Target, a TfoX/Sxy family protein from Ideonella sp., or possibly one domain of it: MSHAASTVAVELREALADWAPVDVVRFFGGDGLRLDGTQFAAVIQGQVWLTVDDALRAALQAAGGGEPFTYGKSGGRQVTVRRFGAMPASAWDDRQSLAQWCRLSWEVARRAAATPAAKLPRTAKARTTKRPTKRPTTRA

Starting binder, a nanobody (VHH): QVQLVESGGGLVRTGGSLRLSCAASGSLSNILYVKWYRQAPGLQREWIATIYSFIPPVYASSVEGRFTGSRENEETVYLYLNNLEPEDTAVYYCEVFDFKEERYYWGQGTQVTVSS

Predicted starting complex, target first:
Amino acid sequence: MSHAASTVAVELREALADWAPVDVVRFFGGDGLRLDGTQFAAVIQGQVWLTVDDALRAALQAAGGGEPFTYGKSGGRQVTVRRFGAMPASAWDDRQSLAQWCRLSWEVARRAAATPAAKLPRTAKARTTKRPTKRPTTRA
Amino acid sequence: QVQLVESGGGLVRTGGSLRLSCAASGSLSNILYVKWYRQAPGLQREWIATIYSFIPPVYASSVEGRFTGSRENEETVYLYLNNLEPEDTAVYYCEVFDFKEERYYWGQGTQVTVSS
């Protein structure tokens, strides 16, 4: 079964070509954007979700994005993916702005991967595409 | 070689103000941000502000409204500390990431001491 990348994921990769050779990979109900082995963004249902820390989330919020990704589980419970922040629609206004947001997101993801996130075990394991570690997902 | 140097710290009374600077001694033209952190004795390093090159600065809630960051030129960023409180006592330092070289640079820090 082949993976067919969403239109938004392909468009994002193409828009970033001047910056770097970004890969589009399969990820949780959508696509992941990866550079040098580091996934820095996801595309789920046409929305780009950037990997964030506190500073980048605040910056995204000031620009009209930044909300975390949430989804429902069986039993009506909501799950919030706090490491994701919505990319604002204004990022698409020009290629330089788009690349700057993605470069910042890539640095956040790279920094997080370099810091071992040996989080306390969660007993409820979600279906995951995260790389098992020799280190785990994260963390949230 | 690129070096970052923080300066502008000192001893100040509660309610006082200081201007910290982060100056580079080389070209950092591939920098999208300068981050400010502080570390009080015995505590973990705390992020307090990020001064971006293309969007307005952002601040941690502990300092928002009191601290203001600005980029004055390609080599110097300031952090204005207003209405200082004893809890702001810490070593303040700046950090950058060079996106072309993929390297972090830090300064040695500048001490801020707020007396009651």

The site is mostly helical. Along the target's stretch from Q96 to R111, hydrophobic W101, L104 and W106 sit among polar Q100 and charged R103, E107 and R110. Beside it, target A55, A58 and A59 form a patch of small side chains. Residues are numbered sequentially along each chain, without an antibody numbering scheme. All complexes here are computer models, and the binding outcomes are predicted from them rather than measured.

## Trial 1: L32N

What happens when L32N puts a polar amide in the binder's CDR1?

Result: Predicted binding is much weaker. Binder L32 rests against target R103 and L104, whereas the asparagine variant has no reliable placement on the target. The two side chains are similar in size, so lost hydrophobic contact is a likely cause. The starting design stays.

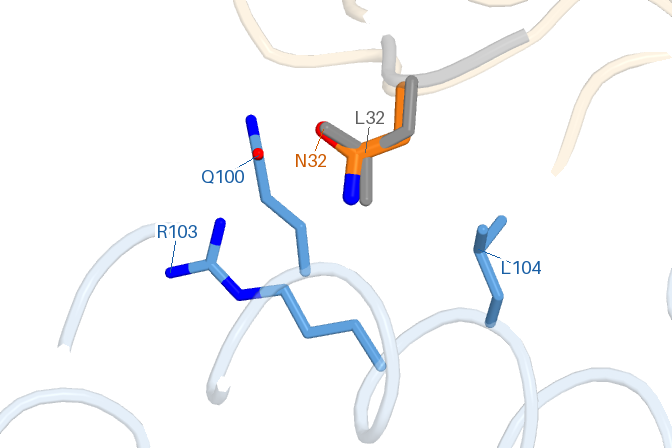
L32N beside target Q100, R103 and L104, with the old side chain gray, the new one orange and the target's residues blue. Only one of the repeated predictions is pictured each time, with dashes for its possible hydrogen bonds; a bond that most other predictions lack is treated as absent in the text.

## Trial 2: L32F

How does a larger, aromatic side chain fare at the same position, with L32F?

Result: This is a far poorer predicted binder, and leucine stays. The binder shifts, and F32 keeps the contact with target R103 but loses L104. Hydrophobicity alone seems insufficient: a flat ring may fit poorly where a branched side chain sits well.

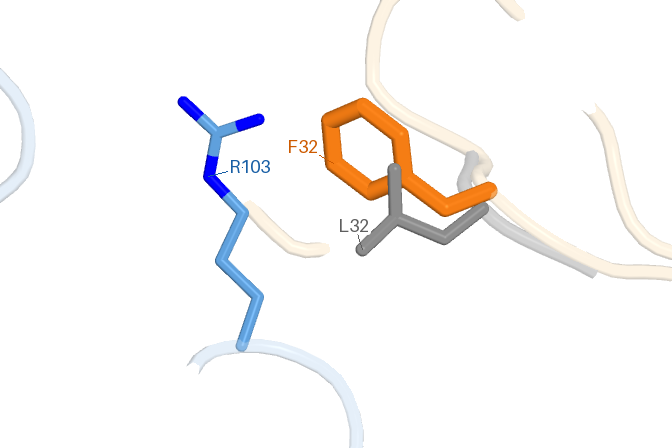
L32F beside target R103, with the old binder laid onto the new pose.

## Trial 3: F97L

What does F97L, which trades a CDR3 ring for a smaller aliphatic group, do?

Result: The change is predicted to be very damaging and is dropped. Binder F97 lies across target W106, E107 and R110. With leucine, the model finds no convincing complex, perhaps because the smaller side chain cannot cover the same surface.

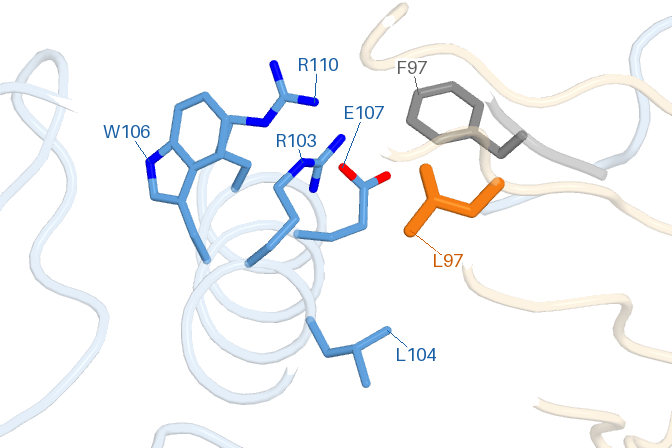
F97L with target R103, L104, W106, E107 and R110.

## Trial 4: L32E, S53D, F99Y, E102D

What follows from combining L32E in CDR1, S53D in CDR2, and F99Y and E102D in CDR3?

Result: The variant is predicted to bind far more weakly, with no dependable pose, and is set aside. It replaces binder L32, alters the F99 ring that meets target R103 and E107, and shortens binder E102, which touches target W106 and forms a salt bridge with R110. Binder S53 has no stable contact to lose. Aspartate at 102 might fall short of the arginine, but no single change can be blamed.

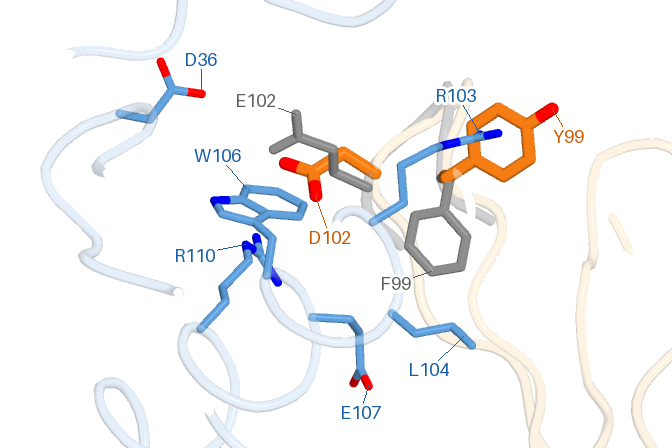
E102D and F99Y laid onto the earlier design's pose, with target D36, R103, L104, W106, E107 and R110.

## Trial 5: S53T

What is the effect of S53T, which adds a methyl group in CDR2?

Result: The variant is predicted to bind more tightly and becomes the best design so far. The pose shifts, yet neither serine nor threonine consistently touches the target, so their contacts do not explain the gain. Threonine's branching may influence the shape of the loop.

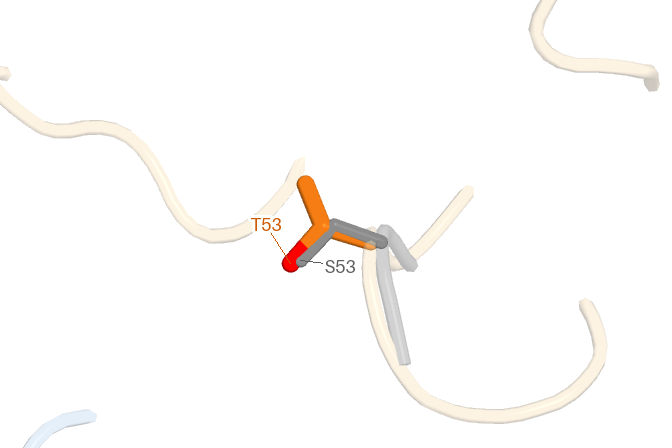
S53T, with no target residue close enough to be drawn.

## Trial 6: F54I

With T53 in place, how does the neighboring CDR2 change F54I fare?

Result: Predicted binding is much weaker, so phenylalanine stays. In the best design so far, binder F54 lies against target Q100 and L104, while the variant cannot be placed with confidence. With these neighbors, isoleucine apparently cannot replace the ring's packing.

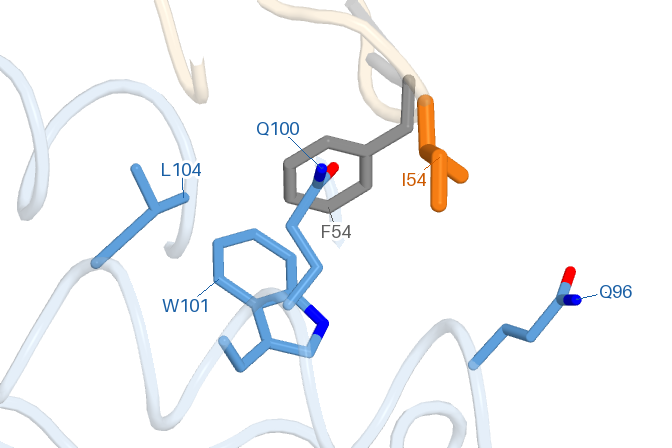
F54I with target Q96, Q100, W101 and L104.

## Trial 7: L32D, Y52H, F54I, F97Y

What happens when L32D, Y52H, F54I and F97Y alter all three CDRs at once?

Result: The combination is predicted to be advantageous, and all four changes carry forward. The binder repositions. Its D32 gives up leucine's contact with target L104 but forms a salt bridge with R103 and hydrogen bonds with Q100, partners well suited to a carboxylate. Binder I54 also leaves target L104, now meeting Q96, S97 and Q100. Target Q100 gains further hydrogen bonds from binder T53 and, through backbone contacts, from I54 and I55.

There are losses too. Binder H52 keeps target L104 but loses A59 and the hydrogen bond to the A55 backbone, and binder Y97 retains only target E107. Target R111 loses its hydrogen bond with binder Y33 and its salt bridge with binder E95. The network around Q100 plausibly outweighs these losses, though no one change can take the credit. F54I, damaging alone, shows how much a change can depend on its company.

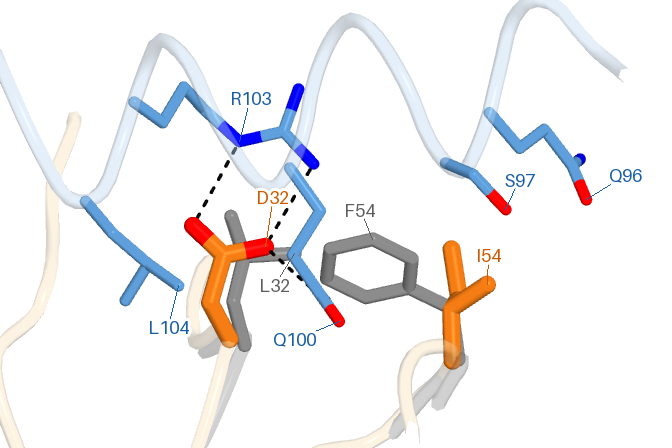
L32D and F54I with target Q96, S97, Q100, R103 and L104, the old binder laid onto the new pose.

## Trial 8: I31V

What does shortening a CDR1 side chain with I31V do?

Result: The change is predicted to be tolerated, leaving binding about the same. The pose moves, but neither residue makes lasting contact with the target, which fits the neutral outcome. The best design so far keeps I31.

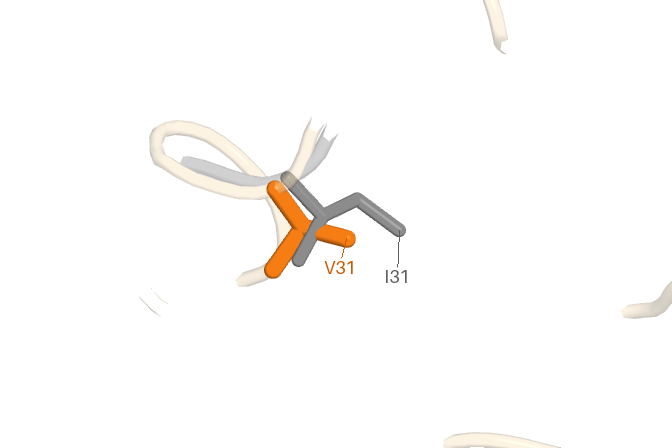
I31V, with no target residue near enough to show.

## Trial 9: V58E

How does the design respond to a negative charge in CDR2, from V58E?

Result: It is predicted to bind much more weakly, and valine stays. Binder V58 sits against target A58 and A59, and the glutamate variant has no clear binding mode. The alanines' methyl groups offer a carboxylate no partner, so charge, length or both probably count against it.

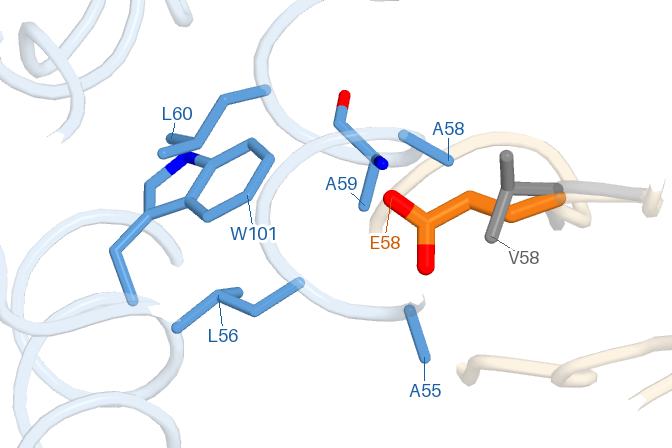
V58E laid onto the earlier design's pose, with target A55, L56, A58, A59, L60 and W101.

## Trial 10: E95Y

What comes of E95Y, which swaps an acid for an aromatic ring in CDR3?

Result: The variant is a far poorer predicted binder, with an uncertain pose, and is not kept. Binder E95 no longer has a steady target contact, so lost contacts do not explain this. Tyrosine may crowd its neighbors or disturb the loop.

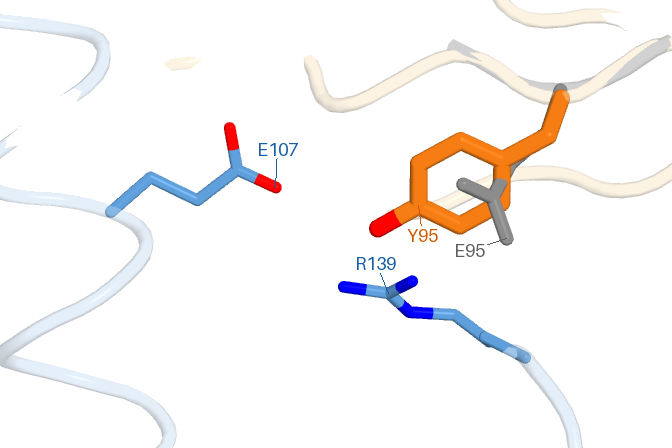
E95Y laid onto the earlier design's pose, with target E107 and R139.

## Trial 11: I54T, I55V, F99G, Y104F

How do I54T and I55V in CDR2 fare alongside F99G and Y104F in CDR3?

Result: Together they are predicted to be very damaging, yield no reliable complex, and are dropped. In the best design so far, binder I54 and I55 cover target Q96, S97 and W101 and bond to Q100. Binder F99 touches target W19 and R103, and binder Y104 hydrogen bonds to target E107 and R111. The changes trim nonpolar surface and remove a hydroxyl, and any of these losses could contribute.

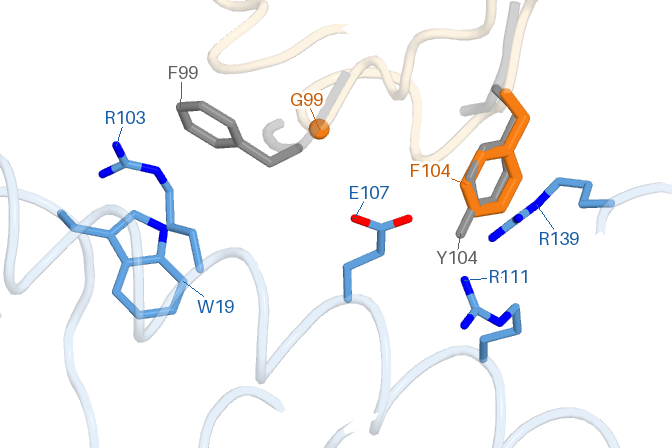
Y104F and F99G laid onto the earlier design's pose, with target W19, R103, E107, R111 and R139.

## Trial 12: D32N, Y33K, Y97N, E102W

What is the joint effect of D32N and Y33K in CDR1 with Y97N and E102W in CDR3?

Result: Predicted binding is far weaker, no trustworthy pose emerges, and none is kept. Binder D32 and E102 lose the charges that pair with target R103 and R110. Also gone are the rings of binder Y33, which meets target L104 and hydrogen bonds to E107, and binder Y97, which rests on E107. Lysine could in principle pair with that glutamate, but any such benefit appears insufficient.

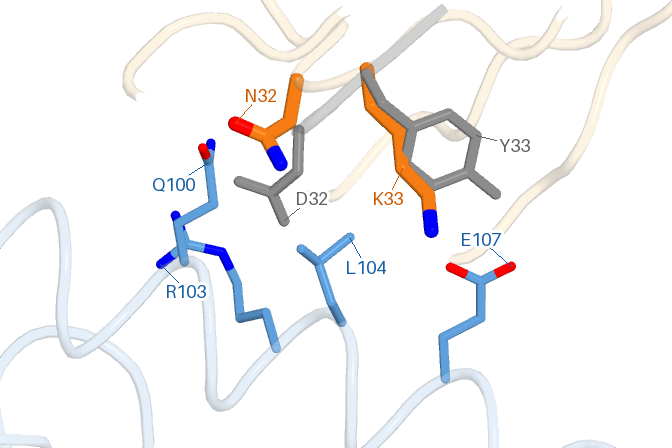
D32N and Y33K laid onto the earlier design's pose, with target Q100, R103, L104 and E107.

## Trial 13: D32F

What happens when D32F alone is made in CDR1?

Result: The variant is predicted to bind much more weakly, so aspartate stays. The model cannot settle on a complex. Phenylalanine's side chain can form neither the salt bridge to target R103 nor a hydrogen bond to Q100, and its bulk may fit poorly, as trial 2 also suggests.

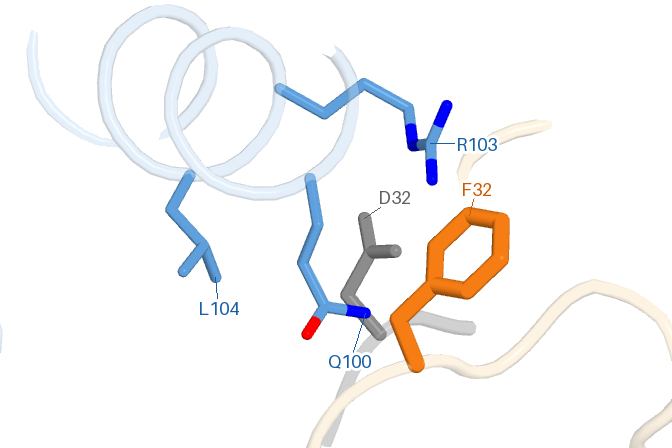
D32F laid onto the earlier design's pose, with target Q100, R103 and L104.

## Trial 14: V58A

What does reducing a CDR2 side chain to a methyl group with V58A do?

Result: This is a better predicted binder and becomes the best design so far. Binder A58 touches the same target residues as valine, A58 and A59, while the pose shifts. Read with V58E, this suggests that the alanine patch prefers a small, nonpolar partner, which may let the binder settle more comfortably.

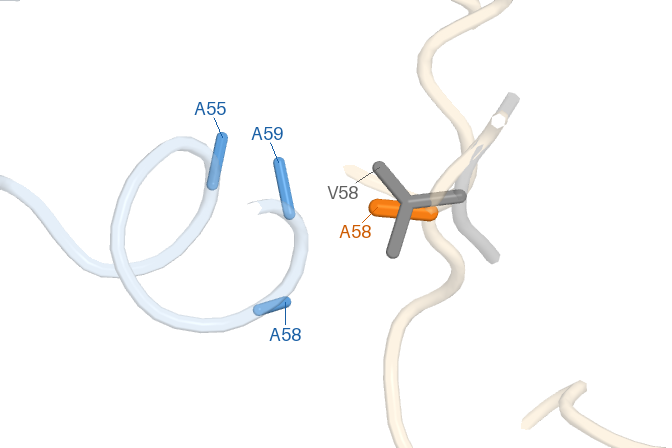
V58A with target A55, A58 and A59.

## Trial 15: Y33N, I55D, F99M, Y105N

How does the design fare with Y33N in CDR1, I55D in CDR2, and F99M and Y105N in CDR3?

Result: The set is predicted to be highly damaging, leaves the pose unresolved, and is discarded. Binder I55 lies against target S97, Q100 and W101, where burying a charge could be costly. The binder also loses the Y33 ring on target L104 and E107 and the F99 ring on target R103, while its Y105 has no regular contact. The separate effects cannot be untangled.

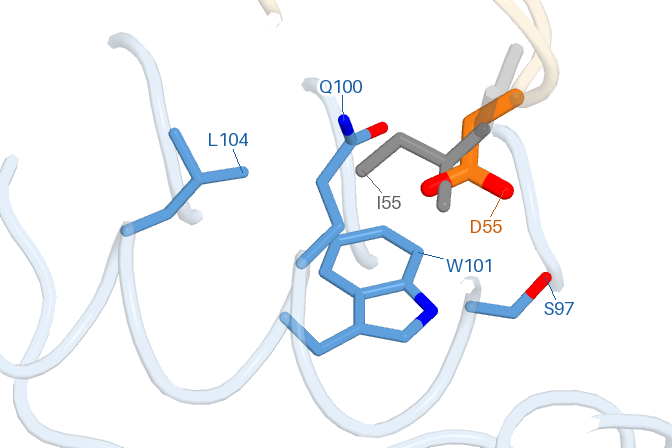
I55D laid onto the earlier design's pose, with target S97, Q100, W101 and L104.

## Trial 16: D32N, I54L, Y104R, Y105R

What follows from D32N in CDR1, I54L in CDR2, and Y104R and Y105R in CDR3?

Result: Predicted binding is much weaker, without a credible placement, and the best design so far stands. Binder position 32 loses its charge opposite target R103, and position 54 changes shape beside target Q96, S97 and Q100. Arginine replaces binder Y104, a hydrogen bond partner of target E107 and R111, and might repel the latter. Binder Y105 has no persistent contact. Which change matters most is unknown.

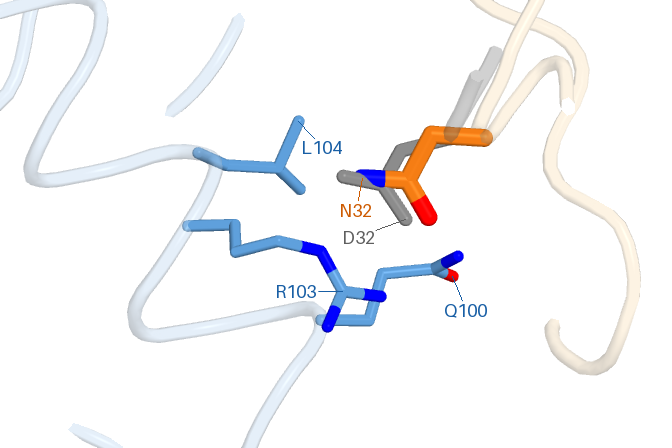
D32N laid onto the earlier design's pose, with target Q100, R103 and L104.

## The design and the site

The best design overall comes from trial 14. It carries L32D, Y52H, S53T, F54I, V58A and F97Y, has a confidently modeled interface, and is predicted to bind far more tightly than the start.

Final sequence: QVQLVESGGGLVRTGGSLRLSCAASGSLSNIDYVKWYRQAPGLQREWIATIHTIIPPAYASSVEGRFTGSRENEETVYLYLNNLEPEDTAVYYCEVYDFKEERYYWGQGTQVTVSS

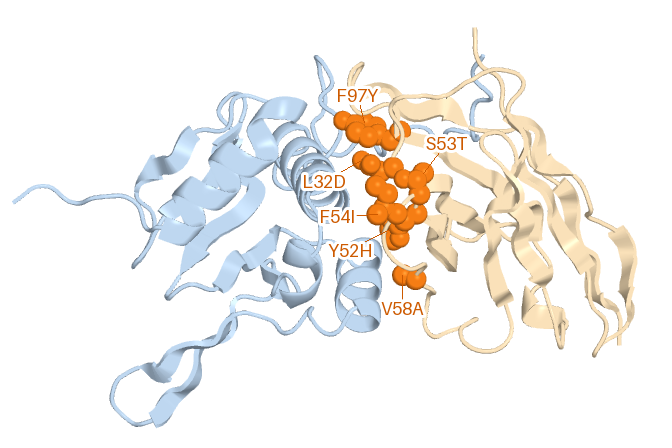
The whole final complex, target pale blue and binder pale orange, with side chains that differ from the start as orange spheres.

The predictions favor a binder that surrounds target Q100 with hydrogen bonds, using D32, T53, I54 and I55, with D32 also pairing with target R103. Aspartate at 32 and isoleucine at 54 are supported only as a set with H52 and Y97. Along the helix, binder Y33, H52, Y97, F99 and Y104 lay rings against target R103, L104 and E107, with Y33 and Y104 adding hydrogen bonds, and acidic binder E102 pairs with target R110. Most of these positions are changed only in groups, so their individual needs are less certain. Facing the target's alanine patch, binder position 58 does best small and nonpolar.

The predictions argue against phenylalanine or asparagine at binder position 32, glutamate at 58, tyrosine at 95 and loss of the ring at 97. They also disfavor combinations that strip away salt bridges and aromatic packing without supplying new contacts.